Biochemist: The target is a cupin type-2 domain-containing protein from Actinomycetes, possibly just one domain of it: MTWTAMSTVEGLSLIGGQGRFRTLATAEGGLAYEIHYPAGVASPVHSHDHDSIVYLISGSLRGTLDGADVTLEAGGTIVHPRGVPHSVEAIVDSQWVEFKTPLPARPPIAE

The starting antibody Fv, numbered sequentially along each chain, is: VH: EVQLVESGGGLVQPGGSLRLSCAASEITISNAYMRWVRQAPGKGLEWVSDIWVGDVIIYADSVKGRFSISRDNSKNTMYLQMSDLRAEDTAVYYCARVRGGGEYYMDVWGQGTTVTVSS VL: DIQMTQSPASLSASVGDRVTISCQASQDIGNDVNWYQHKPGRAPKLLIFDAKNLHTGVPSRFSGSGSGTHFTLTISSLQPEDIATYYCLQDKKYPITFGGGTKVEIK

Structure prediction before any mutation:
């Protein structure tokens, strides 16, 4: 599986550098990405028309969800519901699986 | 300059198969969001399929299960494998590059390749 | 699915005339409309993206306007090289859909 550089999320530039991603699976009801952010890389506050379910494989994330501060440790799960503003920052090098459902109407992440 | 060249069109019997090619220059096909669009004789343009950066693939319902999109990075070429072809698949097929990050549009198109499905 | 209804289906105008083509979306699509020019035997060509932005190299006589559900493409002074079929396209949701086209001819 080949990693692709990640510079944007929902058309917005990442903060603090680039991440990387790869597509794990695509199905009728959605898709799964694997995402890696080096320490200090962040998604700015954004929202989207699909749900995202995050399972953190390694590292530690912090961010906001509907304006409230949240954190996520390895082995943990968080949901970013459709229409709800959220942000994500890697406290340390972090790697996670992200399920998106329904299938996004446009590419949600890109180089 | 960025160029796309389709090839592989031809005459095929109903139920047959055909593979179209879209060769790219001045862009790396594996890093591009690409699209197939077709036009049946006397009809308008119709979307067929998309492949995103990261190889997420979306098909129009009319071709799902029969058409398969792929890339060969060593040849910088995208393919459309068409199977179980039907008369309504008769069209000129165009490949296009999709640009944008929040606004999406097809800024480069090929000249098209013609597929005729006839008994 | 989002239907794009384009009108007129065809028109005939003189060189120098102002031409307006309209496109109606079946639901609110914000500004996610693109306009393409297609001449027989040629590749389609992008004119306008995101409802109103002129693509690089497109003559300034072309312009786009609208938002939500109603969009227009205007040619301020029709030229002989503008004989073509024009299509709107929504790129907001799958399936990606085109309008039925407007064939423009010189009378």

Structural biologist: All the structures and binding outcomes here are computed, not measured.

Biochemist: Heavy Gly54, in CDR-H2, makes a backbone hydrogen bond to target Thr23. Would tyrosine in its place be a step backward?

Structural biologist: Yes, predicted binding worsens sharply, and the model finds no reliable way to seat the antibody. With the backbone so close to the target's strand, there is probably no room for a large ring. The starting sequence remains the working design.

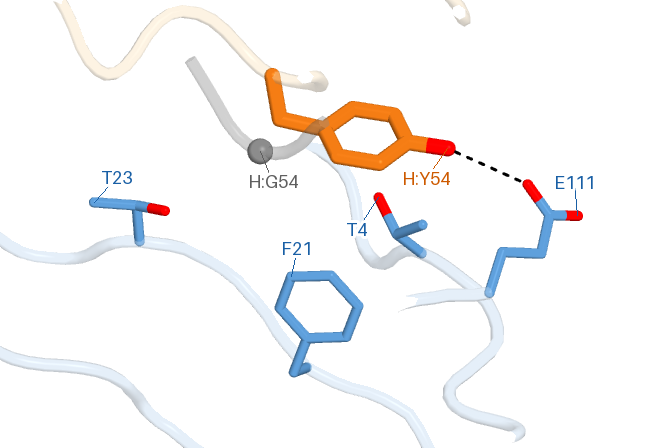
Tyrosine in place of heavy Gly54 near target Phe21 and Thr23, with the old residue gray, the new one orange and the target's residues blue. Throughout, dashed lines are the polar contacts of just the one model drawn; the text follows the consensus of the predictions, so the two can differ.

Biochemist: Heavy Gly102 grazes target Gly11, light Lys92 brushes target Ala105 and Arg106, and light Lys93 has no lasting contact. With tyrosine, threonine and phenylalanine in their respective places, should we expect improvement?

Structural biologist: No, expect a steep decline, with no dependable pose. The variant adds bulk to both CDR3 loops and removes positive charge, but the effects can't be separated. None of these edits is kept.

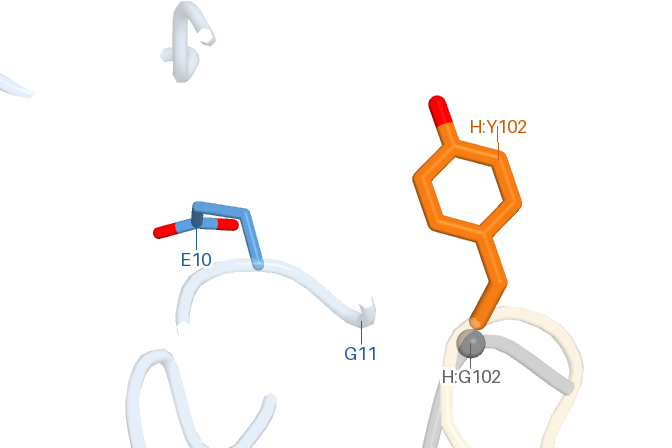
Tyrosine in place of heavy Gly102, near target Glu10 and Gly11.

Biochemist: Heavy Asn31, in CDR-H1, only just reaches target Glu111. True or false: serine in its place changes binding very little.

Structural biologist: True, as predicted. The serine hydrogen-bonds to Glu111. Elsewhere, heavy Asp50 gains a salt bridge with target Arg106, while heavy Ile58 loses its packing on target Leu103. The gains and the loss may cancel, and the working design keeps asparagine.

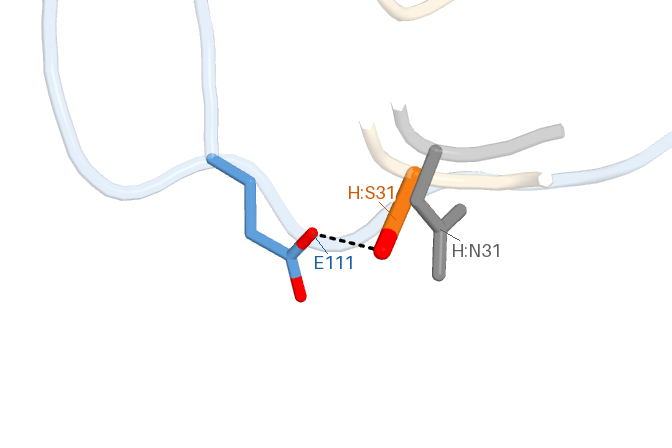
Serine in place of heavy Asn31, beside target Glu111.

Biochemist: Heavy Trp52, in CDR-H2, lies against target Pro104, Arg106, Pro107 and Pro108. What is your best estimate for methionine in its place: stronger, weaker or unchanged binding?

Structural biologist: Far weaker, by this estimate, and the complex has no convincing arrangement. Proline rings stack well on flat aromatic surfaces, which a flexible methionine cannot supply. Tryptophan stays.

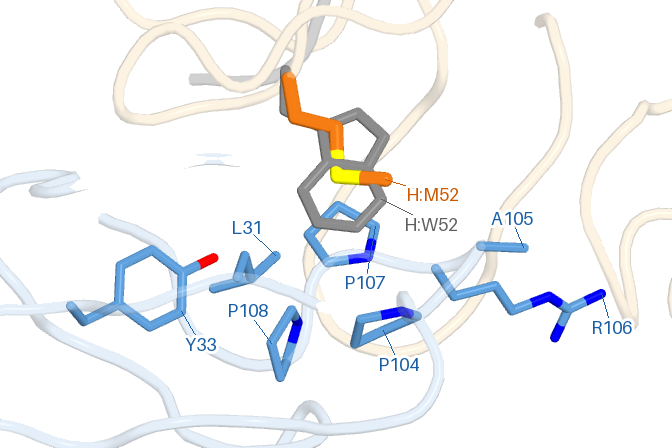
Methionine in place of heavy Trp52, by the target loop from Pro104 to Pro108.

Biochemist: Would phenylalanine in place of heavy Trp52, facing that same loop, be a step backward?

Structural biologist: Yes, a large one in the prediction, again without a trustworthy pose. Being aromatic is apparently not enough; the loop may need the full breadth of tryptophan's fused rings. The edit is dropped.

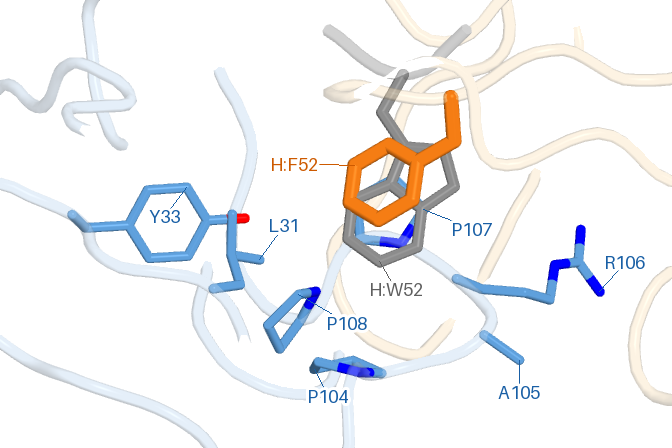
Phenylalanine in place of heavy Trp52, by target Pro104 through Pro108.

Biochemist: Light Tyr94, in CDR-L3, rests on target Ala105. If we put phenylalanine in its place, should the binder improve?

Structural biologist: Yes, improvement is expected. The ring now covers target Leu103 and Pro104 as well as Ala105. Heavy Trp52 also reaches Ala105, and light Lys92 forms a salt bridge with target Asp49, though light Asp91 loses its backbone hydrogen bond to target Arg106. Shedding the hydroxyl probably lets the ring settle into this nonpolar patch. This becomes the working design.

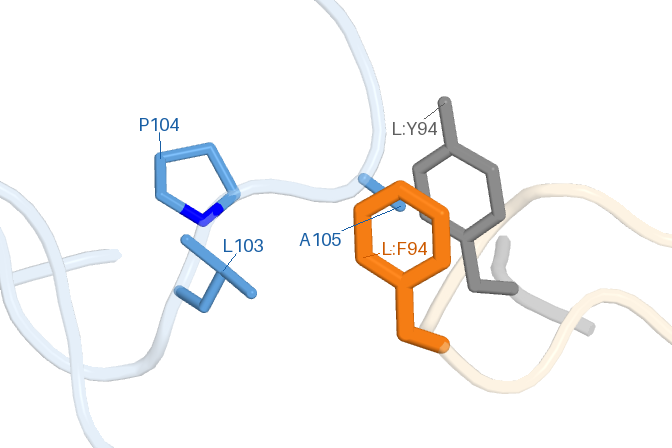
Phenylalanine in place of light Tyr94, with target Leu103, Pro104 and Ala105.

Biochemist: Now take arginine in place of heavy Tyr33, which contacts target Pro107; alanine in place of heavy Gly54, bonded to target Thr23; and asparagine in place of heavy Tyr104, which lies on target Arg106 and Pro107. True or false: binding changes very little.

Structural biologist: False; computed binding deteriorates badly, and no clear pose emerges. Stripping aromatic rings from around Pro107 is a plausible cause, but this variant can't assign blame to any one edit. We set it aside.

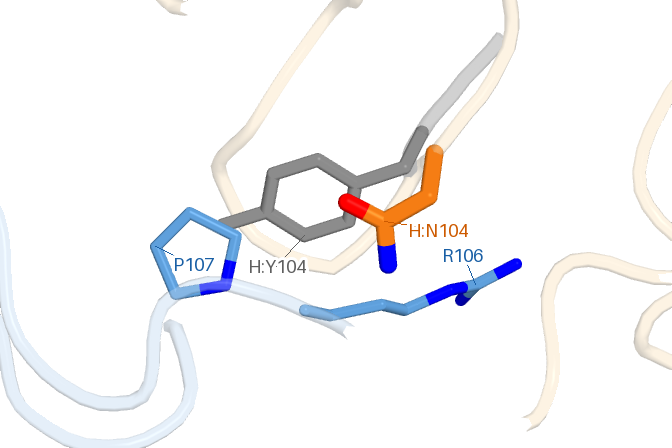
Asparagine in place of heavy Tyr104, overlaid on the working design's pose by target Arg106 and Pro107.

Biochemist: Does leucine in place of heavy Gly54, with its backbone bond to target Thr23, strengthen, weaken or preserve binding?

Structural biologist: It weakens it greatly, by this estimate. Leucine does reach target Phe21, but the hydrogen bond disappears and the antibody shifts. Like tyrosine, it seems too bulky to let the backbone approach Thr23, so we leave it out.

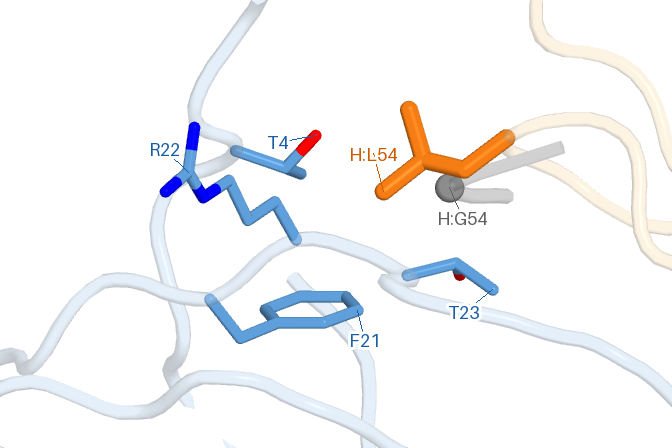
Leucine in place of heavy Gly54, near target Phe21 and Thr23.

Biochemist: Heavy Tyr33, in CDR-H1, leans on target Pro107. Would glycine in its place be a step backward?

Structural biologist: Yes, modelled binding falls a long way, and the antibody's placement becomes uncertain. This edit stands alone, so the tyrosine evidently matters, probably as a platform for the proline. It stays.

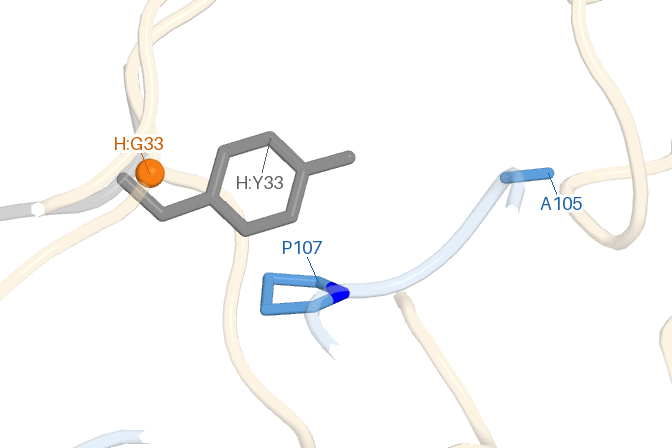
Glycine in place of heavy Tyr33, overlaid on the working design's pose by target Ala105 and Pro107.

Biochemist: In the working design, heavy Trp52 touches target Leu31 and everything from Pro104 to Pro108. Should we expect leucine in its place to improve things?

Structural biologist: No, expect a severe decline, with no settled pose. Leucine is hydrophobic, but presumably too short and too branched to lie along the loop. We retain tryptophan.

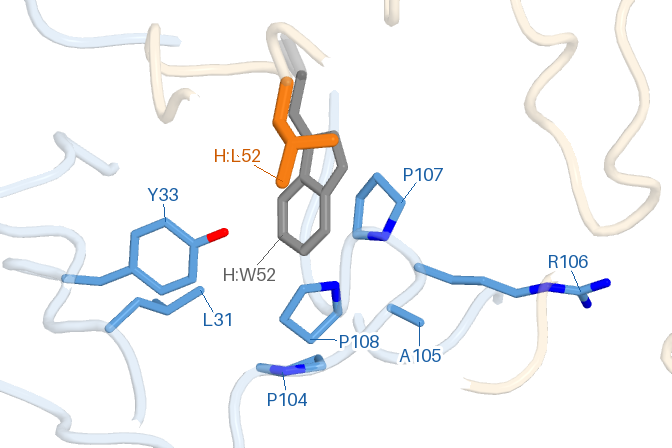
Leucine in place of heavy Trp52, overlaid on the working design's pose by target Leu31 and Pro104 through Pro108.

Biochemist: Light Asp50, in CDR-L2, has no consistent contact with the target. True or false: serine in its place changes binding very little.

Structural biologist: False; predicted binding deteriorates, and the antibody adopts a different pose. Serine makes no stable contact either, so direct contacts don't explain it. The negative charge might help attract target Arg106 from a distance, but that is conjecture. Aspartate stays.

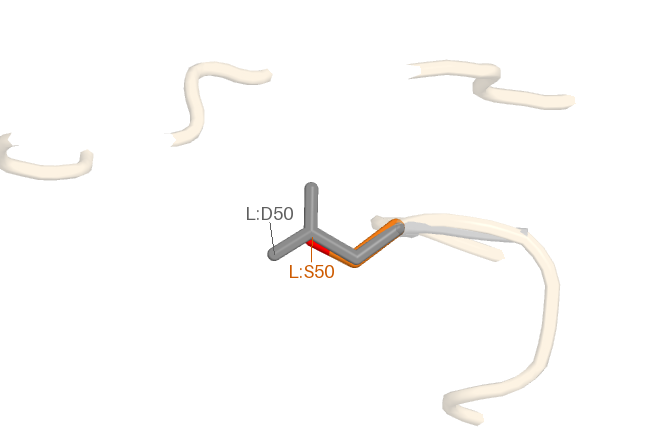
Serine in place of light Asp50, with no target residue close enough to draw.

Biochemist: What is your estimate for alanine alone in place of heavy Gly54, where the backbone bonds to target Thr23?

Structural biologist: It strengthens binding, by this estimate. Alanine keeps the hydrogen bond and adds packing against target Phe21. A methyl group appears to fill a space too tight for leucine or tyrosine. It also suggests that the trouble in the earlier combination lay with the edits at heavy Tyr33 and Tyr104. Alanine joins the working design.

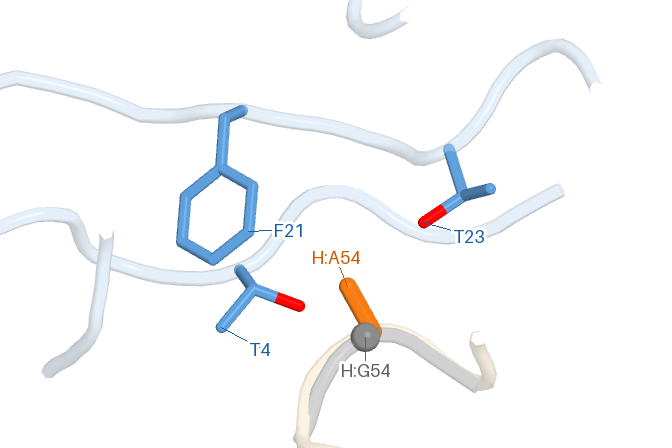
Alanine in place of heavy Gly54, with target Phe21 and Thr23.

Biochemist: Consider lysine in place of heavy Ile29, which has no regular contact; glutamate in place of heavy Val53, which touches target Phe21 and Ala110; and tryptophan in place of heavy Tyr104, which packs on target Arg106 and Pro107 and hydrogen-bonds to the Pro107 backbone. Would that be a step backward?

Structural biologist: No, a predicted step forward, and all these edits enter the working design. Heavy Lys29 forms a salt bridge with target Glu111. Heavy Glu53 lies against target Thr4, Phe21 and Glu111 and hydrogen-bonds to the Glu111 backbone, although this brings like charges close together. Heavy Trp104 keeps the packing but loses the hydrogen bond, and heavy Trp52 gives up target Leu31, Pro104 and Pro108. The new hold on Glu111 may outweigh these costs, with lysine easing the repulsion, but no single edit can be credited.

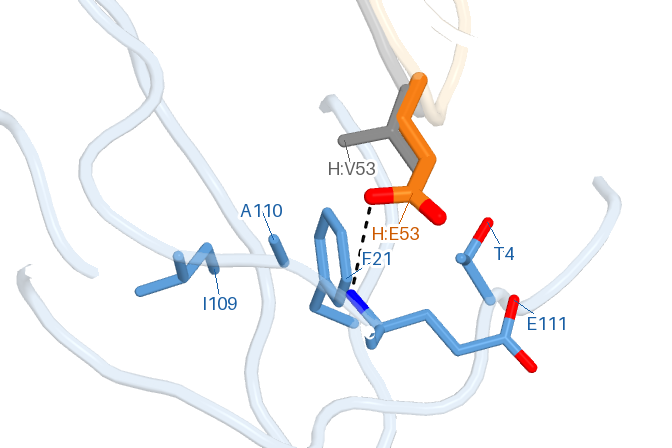
Glutamate in place of heavy Val53, among target Thr4, Phe21, Ala110 and Glu111.

Biochemist: Heavy Trp52 now sits on target Ala105, Arg106 and Pro107. With aspartate in its place, should we expect improvement?

Structural biologist: No, expect a major decline, with no credible pose. Aspartate could in principle pair with the arginine, but a small charged group probably can't replace a broad packing surface. The working design is unchanged.

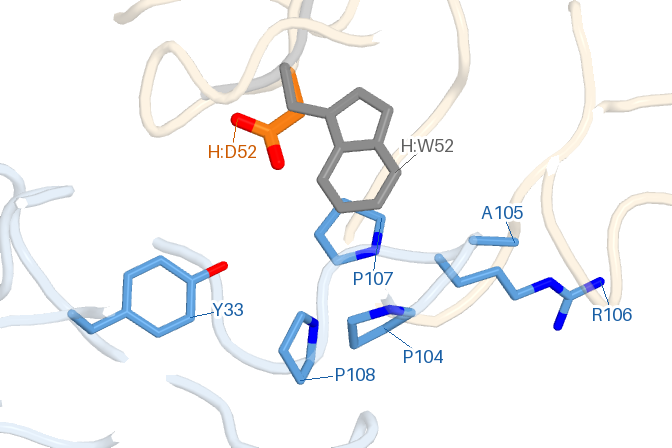
Aspartate in place of heavy Trp52, by target Ala105, Arg106 and Pro107.

Biochemist: Suppose isoleucine takes the place of that same heavy Trp52; tyrosine replaces light Asp91, now salt-bridged to target Arg106; and leucine replaces light Phe94, which covers target Leu103, Pro104 and Ala105. True or false: binding changes very little.

Structural biologist: False; it deteriorates heavily in the model. The isoleucine reaches only Pro107, the leucine misses Pro104, and the tyrosine packs on Arg106 without pairing with its charge. Light Asp50 loses the salt bridge it has by now formed with Arg106, heavy Glu53 leaves target Phe21, and heavy Val56 leaves target Leu31. Heavy Lys29 does gain a hydrogen bond to the target Glu111 backbone. Losing tryptophan could be enough, given the other variants there, but the edits aren't separated. None is carried forward.

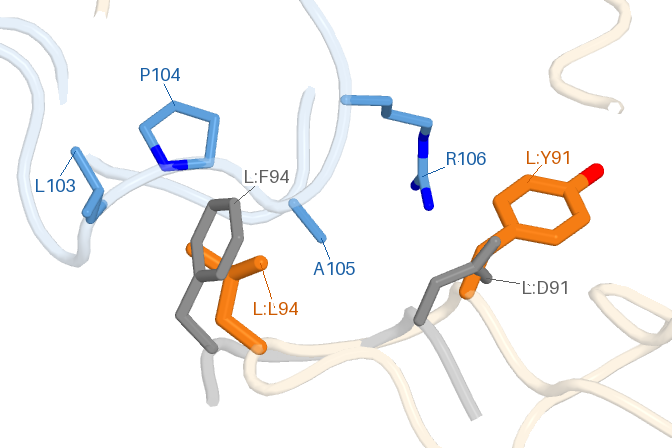
Leucine in place of light Phe94 and tyrosine in place of light Asp91, by target Leu103 through Arg106.

Biochemist: Heavy Ala54 touches target Phe21 and bonds through its backbone to target Thr23. Does glycine in its place strengthen, weaken or preserve binding?

Structural biologist: It weakens it markedly, by this estimate. Glycine loses both interactions and merely skims Thr23. New packing, of heavy Trp104 on target Ala110 and of light Asp32 and Asp91 on target Arg106, doesn't compensate. The methyl probably steadies the loop as well as filling space, so alanine stays.

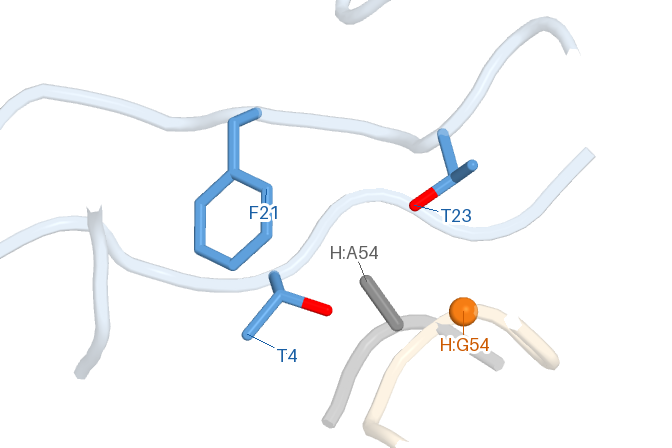
Glycine in place of heavy Ala54, near target Phe21 and Thr23.

Biochemist: Its neighbor, heavy Asp55, makes no persistent target contact. Would serine in its place be a step backward?

Structural biologist: Yes, predicted binding worsens. Serine makes no lasting contact either, so the contacts offer no explanation; aspartate may help shape the CDR-H2 turn. We keep it.

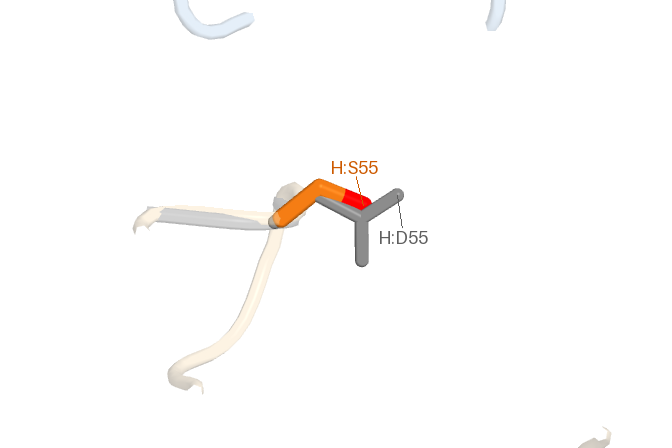
Serine in place of heavy Asp55, with no target residue near enough to draw.

Biochemist: Which design comes out best overall?

Structural biologist: The working design, with light Phe94 and heavy Lys29, Glu53, Ala54 and Trp104. It is predicted to bind far better than the start, with a confidently modelled interface: VH: EVQLVESGGGLVQPGGSLRLSCAASEITKSNAYMRWVRQAPGKGLEWVSDIWEADVIIYADSVKGRFSISRDNSKNTMYLQMSDLRAEDTAVYYCARVRGGGEWYMDVWGQGTTVTVSS VL: DIQMTQSPASLSASVGDRVTISCQASQDIGNDVNWYQHKPGRAPKLLIFDAKNLHTGVPSRFSGSGSGTHFTLTISSLQPEDIATYYCLQDKKFPITFGGGTKVEIK

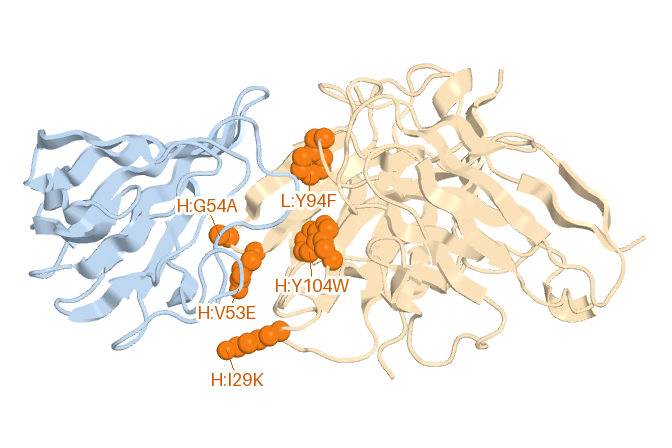
The whole final complex, with the target pale blue, the binder pale orange and the side chains that differ from the start as orange spheres.

Biochemist: So what does this target want from a binder?

Structural biologist: The predictions favor aromatic surfaces along the target loop from Leu103 to Pro107: tryptophan at heavy 52, tyrosine at heavy 33, a large ring at heavy 104 and phenylalanine at light 94. On the target's strands, they favor alanine at heavy 54, which touches Phe21 while leaving its backbone free to bond with Thr23. Nonpolar heavy Val56 covers target Thr23, Leu31 and Tyr33, and heavy Ile58 meets target Leu103.

Complementary charges surround this core. Light Asp32, Asp50 and Asp91 pair with target Arg106, light Lys92 with target Asp49, and heavy Lys29 with target Glu111, beside heavy Glu53, though most of these are not tested singly.

The predictions argue against shrinking heavy Trp52, stripping heavy Tyr33, and putting either a bulky residue or glycine at heavy 54. They also caution against treating a residue as dispensable because it shows no contact, as light Asp50 and heavy Asp55 illustrate.